The target was the putative catalytic core domain-containing protein of the NTP pyrophosphohydrolase MazG type, from Pseudomonadota.

Target sequence: MQILKDLPPGTIWPHLLEAIEVNVLSDLRSYAQSKQNDVERGADTPDLAALLVDKYCEGLAVALRIAGIDSSVRQEGDRLCRVIDAKFDEHRQARWAARPCSLNY

Starting minibinder: MRRRRRRRALRAIDKVIELYEEHGMSPGIAIQIIGVIAAQAGADEEELKEILKEFKEIVKTQGNKVDEEAFQNMKEEVLEDYKELRKER

Computed backbone of the complex, before any changes:
Amino acid sequence: MQILKDLPPGTIWPHLLEAIEVNVLSDLRSYAQSKQNDVERGADTPDLAALLVDKYCEGLAVALRIAGIDSSVRQEGDRLCRVIDAKFDEHRQARWAARPCSLNY
Amino acid sequence: MRRRRRRRALRAIDKVIELYEEHGMSPGIAIQIIGVIAAQAGADEEELKEILKEFKEIVKTQGNKVDEEAFQNMKEEVLEDYKELRKER
């Protein structure tokens, strides 16, 4: 956590920092899509998918904090977890509404 | 790089490797973060290459298949960005 405090000015360059942000967000989004695909094929539950995305994002966020890199990765991870929750809650409600009334008792 | 900064950088890199091992971070992302830590500590090109080589061996030792092309591409991108920074004045 203190490495940036000890570094000479100018040891970080904008190109590397910009590339890391883009690559990390792309990697997180790909991971989240993979977990959504696992739910759709019946391998995982929506709750597990959201948990895995949250944990993956946590690891990325901590690693970036160790490197002293400001990023929106935690914010994006939270957004992706909400997308997963909404996607499968909507599908669950649609299935419930389509069931015969005798089953909805 | 200086001895004190080197020690702090290696400790930070060890924590990133631990996160990679425990949380499943992609090796390509881990390489970039490790490269930033090393560059911030003043590592020269040879020190950076050695650090990245050691991380690659850790990835192989975990028994996970390493996408060698993706790994090499990310390593090359980090090294190229490092070289460009040293050229900019």
């Amino acid at each position: 956590m203190q490495i940036l405090k000890d570094l000479p000015p100018g040891t970080i360059w904008p190109h590397l920092l910009e590339a890391i942000e883009v690559n990390v967000l792309s990697d997180l989004r790909s991971y989240a899509q993979s977990k959504q695909n696992d739910v759709e094929r019946g391998a995982d539950t929506p709750d597990l998918a959201a948990l895995l995305v949250d944990k993956y994002c946590e690891g990325l966020a901590v690693a970036l904090r160790i490197a002293g890199i400001d990023s929106s990765v935690r914010q994006e991870g939270d957004r992706l977890c909400r997308v997963i929750d909404a996607k499968f809650d909507e599908h669950r409600q649609a299935r419930w509404a389509a069931r015969p009334c005798s089953l909805n008792y | 790089m200086r001895r004190r900064r080197r020690r702090r950088a290696l400790r930070a890199i060890d924590k990133v490797i631990e996160l990679y091992e425990e949380h499943g971070m992609s090796p390509g992302i881990a390489i970039q973060i490790i490269g930033v830590i090393a560059a911030q500590a003043g590592a020269d090109e040879e020190e950076l290459k050695e650090i990245l080589k050691e991380f690659k061996e850790i990835v192989k030792t975990q028994g996970n298949k390493v996408d060698e092309e993706a790994f090499q591409n990310m390593k090359e991108e980090v090294l190229e960005d490092y070289k460009e920074l040293r050229k900019e004045r």

Every structure, and every gain, loss or tie described here, was computed rather than measured.

The first mutant combined A9I and M25L in the binder, and it was predicted to be strongly deleterious. Ala9, in helix 1, had made no steady contact, while Met25, in the following loop, had rested on the target's Leu60. The mutant could not be placed reliably, and neither edit could be singled out.

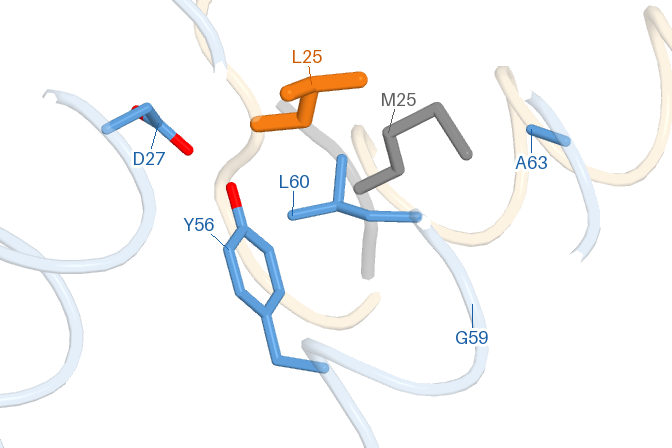
M25L beside target Tyr56 and Leu60, with the old side chain gray, the new one orange and target residues blue. Each close-up shows one of several predicted models, with close polar atoms joined by dashes; the text counts only contacts that most of the models share.

L19H with D81R underperformed in silico. In helix 1, Leu19 had covered the target's Val62 and Ala63, but histidine kept only Val62. In helix 4, Asp81 had grazed the target, and arginine found no steady partner. The binder shifted, and its Gln40 lost a hydrogen bond to the backbone of target Ala67. A polar ring may have suited the nonpolar patch poorly.

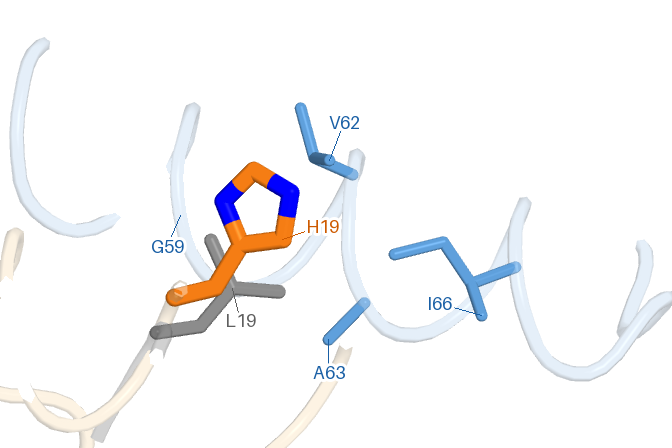
L19H near target Val62 and Ala63.

R5Q alone was expected to reduce affinity sharply. Arg5, in helix 1, had lain against the target's Asp6, and with glutamine no dependable pose emerged. A positive charge beside that acid may have helped position the starting design.

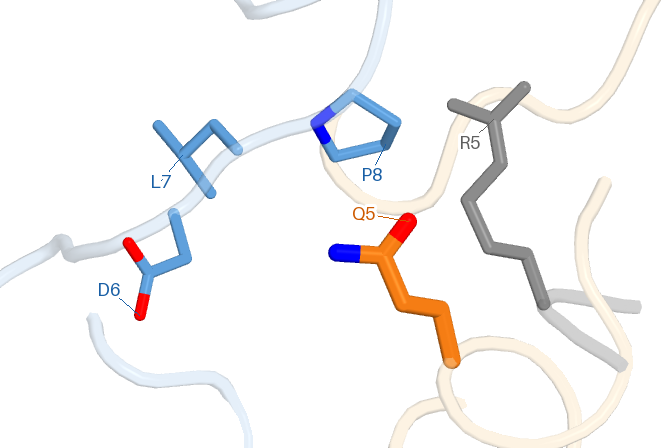
R5Q near target Asp6, Leu7 and Pro8.

L19Y was inferior by the score. Tyrosine kept the target's Val62 and traded Ala63 for Ile66. The binder's Val36 gained target Leu17, but its Gln40 again lost the bond to Ala67. Like histidine, tyrosine suggested that a ring fitted awkwardly here.

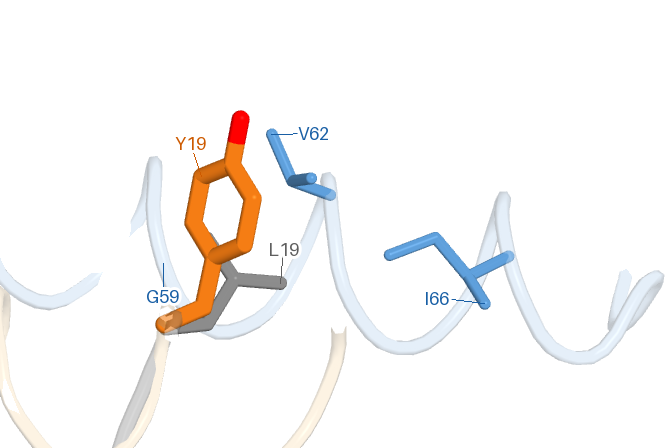
L19Y near target Val62 and Ile66, with the old binder laid onto the new pose.

Pairing R8I with D81T was expected to hurt badly. Isoleucine could not replace the salt bridge from Arg8, in helix 1, to the target's Asp6, whereas Asp81 had only brushed target Trp13 and Leu16. No convincing complex was found. The lost bridge was the likelier cause, though it was not tested alone.

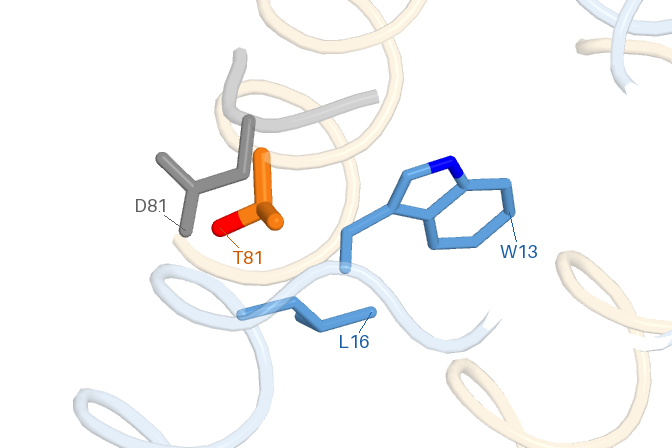
D81T near target Trp13 and Leu16.

Q40R was expected to enhance affinity. In helix 2, Gln40 had touched the target's Leu4, Leu7 and Ile12 and bonded to the Ala67 backbone. Arginine kept Leu4 and that bond, exchanged Leu7 and Ile12 for Trp13 and Gly68, and added a hydrogen bond to the Gly68 backbone. Its reach and multiple donors probably suited the carbonyls where that target helix ended. This mutant became the current lead.

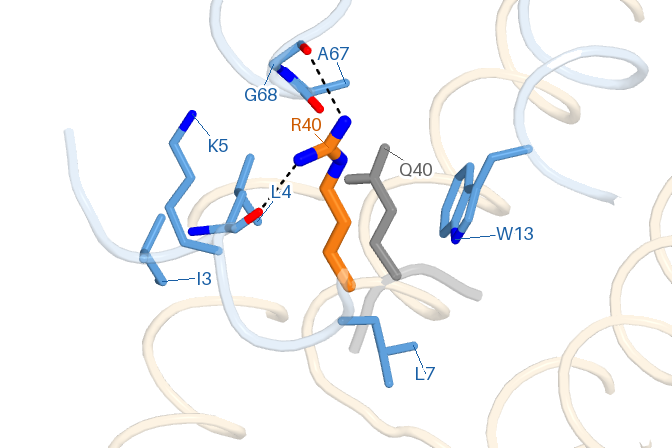
Q40R among target Leu4, Trp13, Ala67 and Gly68.

I37S together with E84D was predicted to be deleterious. Serine, in helix 2, still met the target's Ala67, though with less nonpolar surface to offer, and position 84 stayed clear of the target. The pose moved so that the binder's Lys15 took over target Val62 and Ala63 from Leu19, perhaps a poor exchange for a hydrophobic patch.

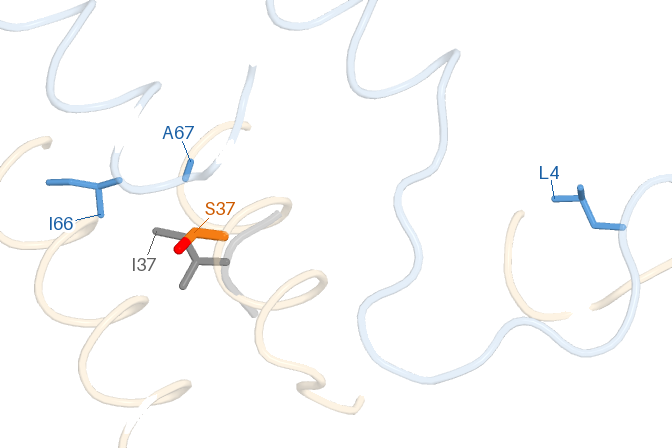
I37S near target Ile66 and Ala67.

R40Y underperformed by a wide margin in silico. Arginine had made two hydrogen bonds to the target backbone, and with tyrosine the binding mode became uncertain. A rigid ring presumably could not follow the path open to flexible glutamine or arginine.

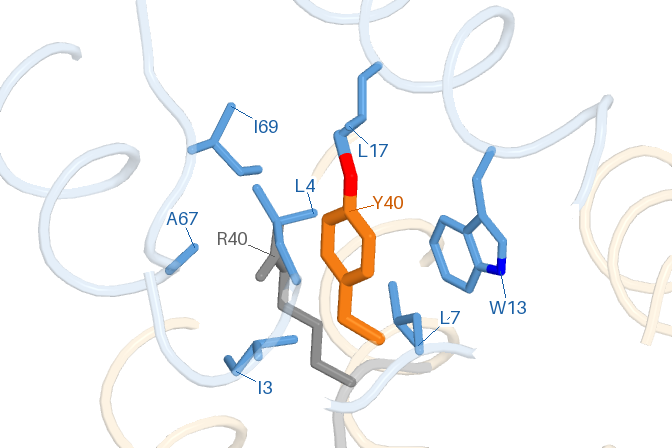
R40Y near target Leu4, Trp13 and Ala67.

A12S plus I29L was expected to hurt. Position 12, in helix 1, still only skimmed the target's Ile66, and Leu29, in helix 2, kept isoleucine's contacts with target Asn23, Val24 and Asp27. Yet the binder slid, with its Lys15 again replacing Leu19. The edited residues' own contacts did not explain this.

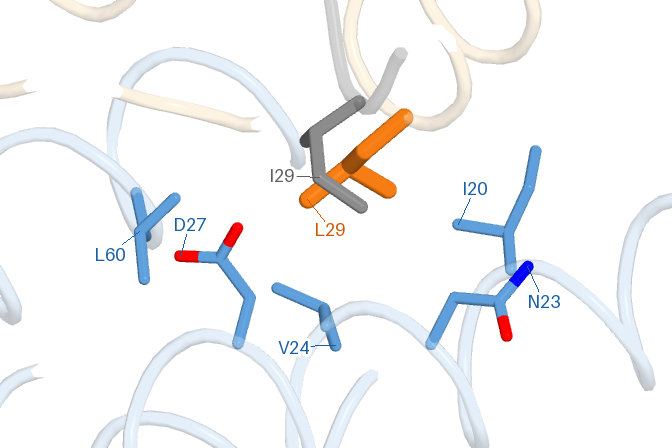
I29L near target Asn23, Val24 and Asp27.

H23T and M25I together outperformed the current lead in silico. At the end of helix 1, threonine gave up histidine's hydrogen bond to the target's Lys55 backbone but stayed on Gly59. In the loop, Met25 had been only loosely in touch in the current lead, whereas isoleucine settled onto target Tyr56, Gly59 and Leu60. The binder's Val16 also regained target Ile66. Firmer packing may have outweighed the lost bond, and both edits were kept.

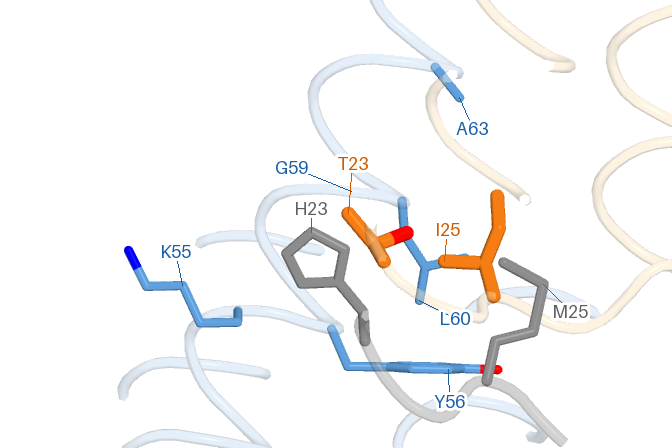
H23T and M25I near target Lys55, Tyr56, Gly59 and Leu60.

L19V was predicted to be beneficial. As the pose adjusted, valine sat on the target's Gly59, where leucine had reached Val62 and Ala63. Glycine leaves the face of a helix open, so a short side chain plausibly allowed a closer approach, consistent with the earlier trouble with rings. The edit was carried forward.

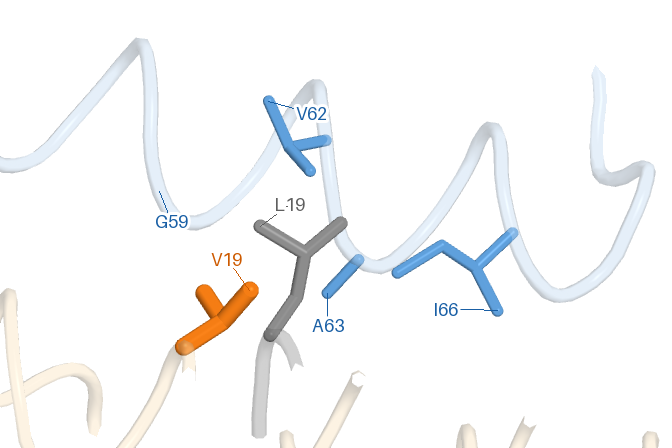
L19V near target Gly59, Val62 and Ala63.

With A39L, the prediction was neutral. Alanine and leucine both lay against the target's Trp13 from helix 2, so the extra bulk found no new partner. The current lead stayed.

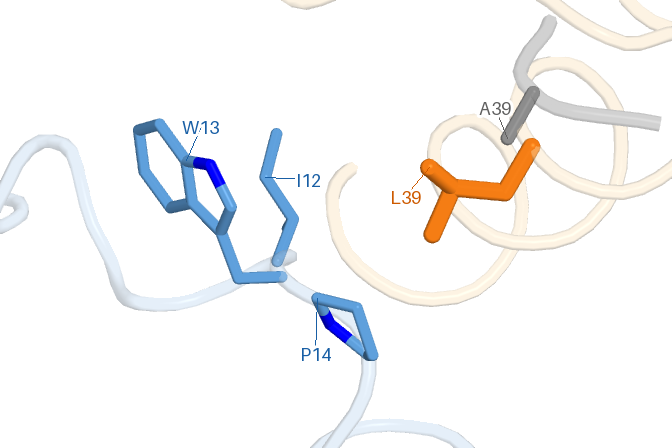
A39L near target Trp13.

A12E was about level by the score. Glutamate packed against the target's Ile66, which alanine had scarcely reached, while the binder's Gln32 lost target Leu16. Those changes may have cancelled, and the edit was dropped.

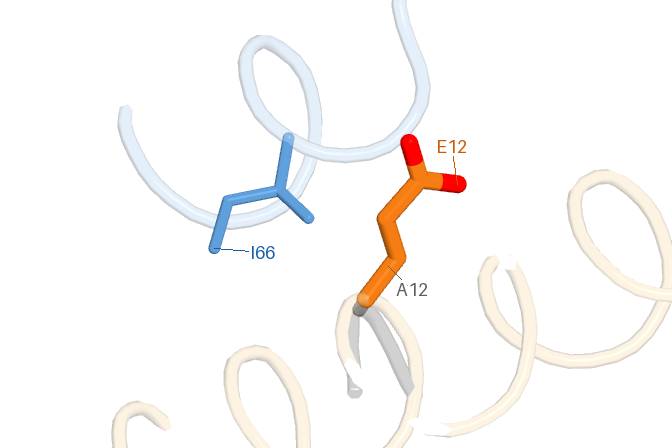
A12E near target Ile66.

The combination of E22W and I37Y was expected to reduce affinity greatly. Tryptophan, in helix 1, hardly met the target's Lys55, just like glutamate, and tyrosine remained on target Ala67. The pose shifted, perhaps to accommodate the added bulk, but the contacts did not account for so large a penalty.

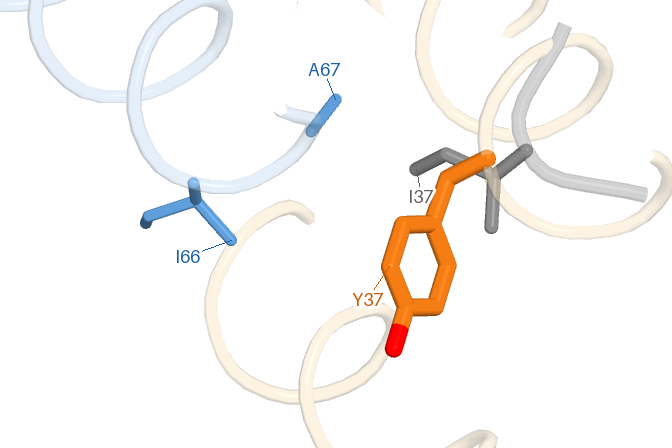
I37Y near target Ile66 and Ala67.

E84L with E88D was predicted to be neutral. Neither helix 4 glutamate had held a steady contact. Now Leu84 met the target's Leu4, Lys5 and Ile12, and Asp88 bonded to the backbone of target Gly10 and Ile12. However, the shifted binder lost packing from Gln32 and Val36, possibly offsetting those gains. Neither edit was kept.

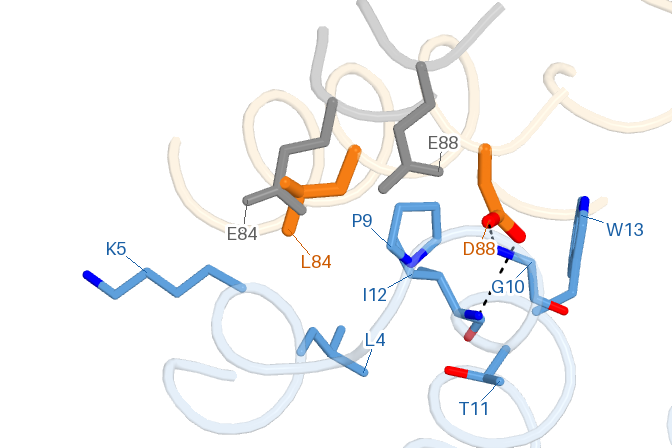
E84L and E88D near target Leu4, Gly10 and Ile12, with the old binder laid onto the new pose.

T23Y and G35M made a mutant that was superior by the score. Threonine had touched only the target's Gly59, while tyrosine spread over Lys55, Glu58 and Gly59, plausibly lying along the nonpolar stems of the charged residues. In helix 2, methionine reached target Met1 and Leu16, where glycine had offered almost nothing. The binder's Val36 moved from Leu16 to Trp13, which Arg40 also picked up. The pair shared the credit and entered the current lead.

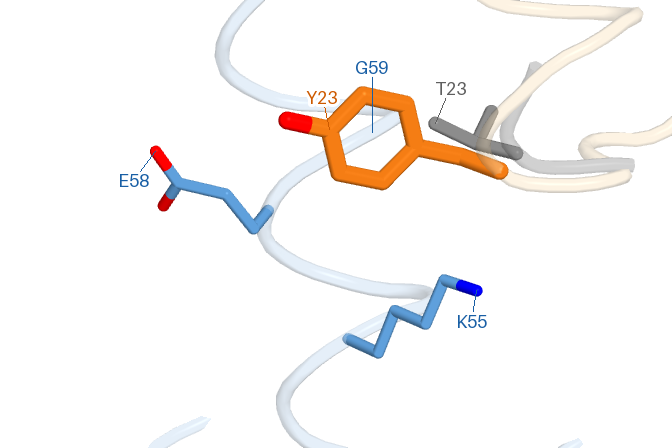
T23Y near target Lys55, Glu58 and Gly59.

I29Y alongside L85M was predicted to be highly deleterious. Ile29 had nestled among the target's Asn23, Val24, Asp27 and Leu60, and Leu85, in helix 4, had covered target Trp13 and Leu16. With both replaced, no trustworthy pose remained. Crowding at position 29 was one possible cause.

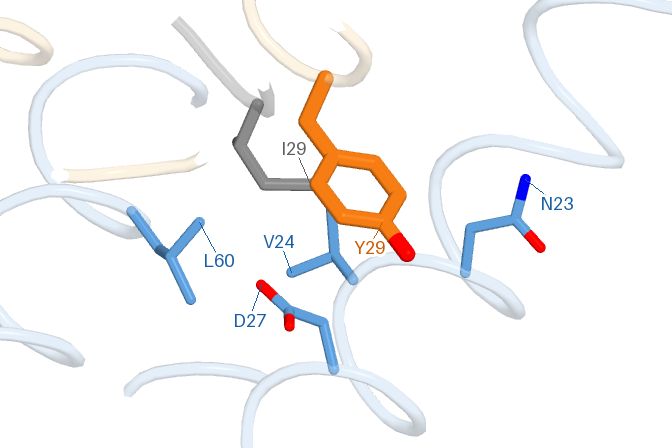
I29Y near target Asn23, Val24, Asp27 and Leu60.

I29F by itself was expected to reduce affinity. Phenylalanine kept the target's Val24 and Leu60 but left Asn23 and Asp27 for Ala63 and Leu64. Although the binder's Ser26 gained a hydrogen bond to Asp27, its Gln32 lost one to Asn23, and its Ile33 lost Leu64. Given the leucine and tyrosine mutants too, the site seemed to prefer isoleucine's compact, branched shape.

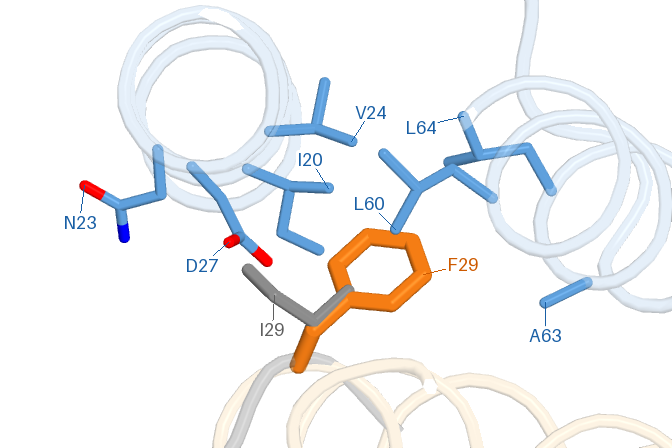
I29F near target Val24, Leu60, Ala63 and Leu64.

The best design overall therefore carried L19V, H23Y, M25I, G35M and Q40R. It far outperformed the start in silico, and its interface was predicted with confidence.

Final sequence: MRRRRRRRALRAIDKVIEVYEEYGISPGIAIQIIMVIAARAGADEEELKEILKEFKEIVKTQGNKVDEEAFQNMKEEVLEDYKELRKER

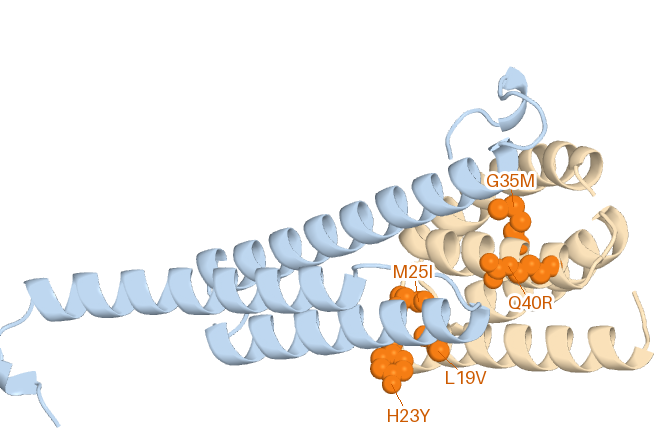
The final complex, with the target pale blue, the binder pale orange and side chains that differ from the start as orange spheres.

So what did this target want? Along its helix from Lys55 to Ala67, the predictions favored close, mostly nonpolar packing: a small branched residue at binder position 19, tyrosine at 23 and isoleucine at 25, supported by Val16, Ile33 and Ile37. They favored isoleucine at 29, with the binder's Gln32 bonded to target Asn23. Around the target's Trp13 and Leu16, they favored hydrophobic cover from the binder's Met35, Val36, Ala39 and Leu85, with arginine at 40 donating to the Ala67 backbone.

The predictions argued against rings at binder positions 19, 29 and 40 and, less surely because those edits were paired, against serine or tyrosine at 37. Removing Arg5 or Arg8 also looked risky in the starting design, although neither belonged to the final interface. Extra contacts from positions 12, 84 and 88 brought no predicted gain when packing was lost elsewhere.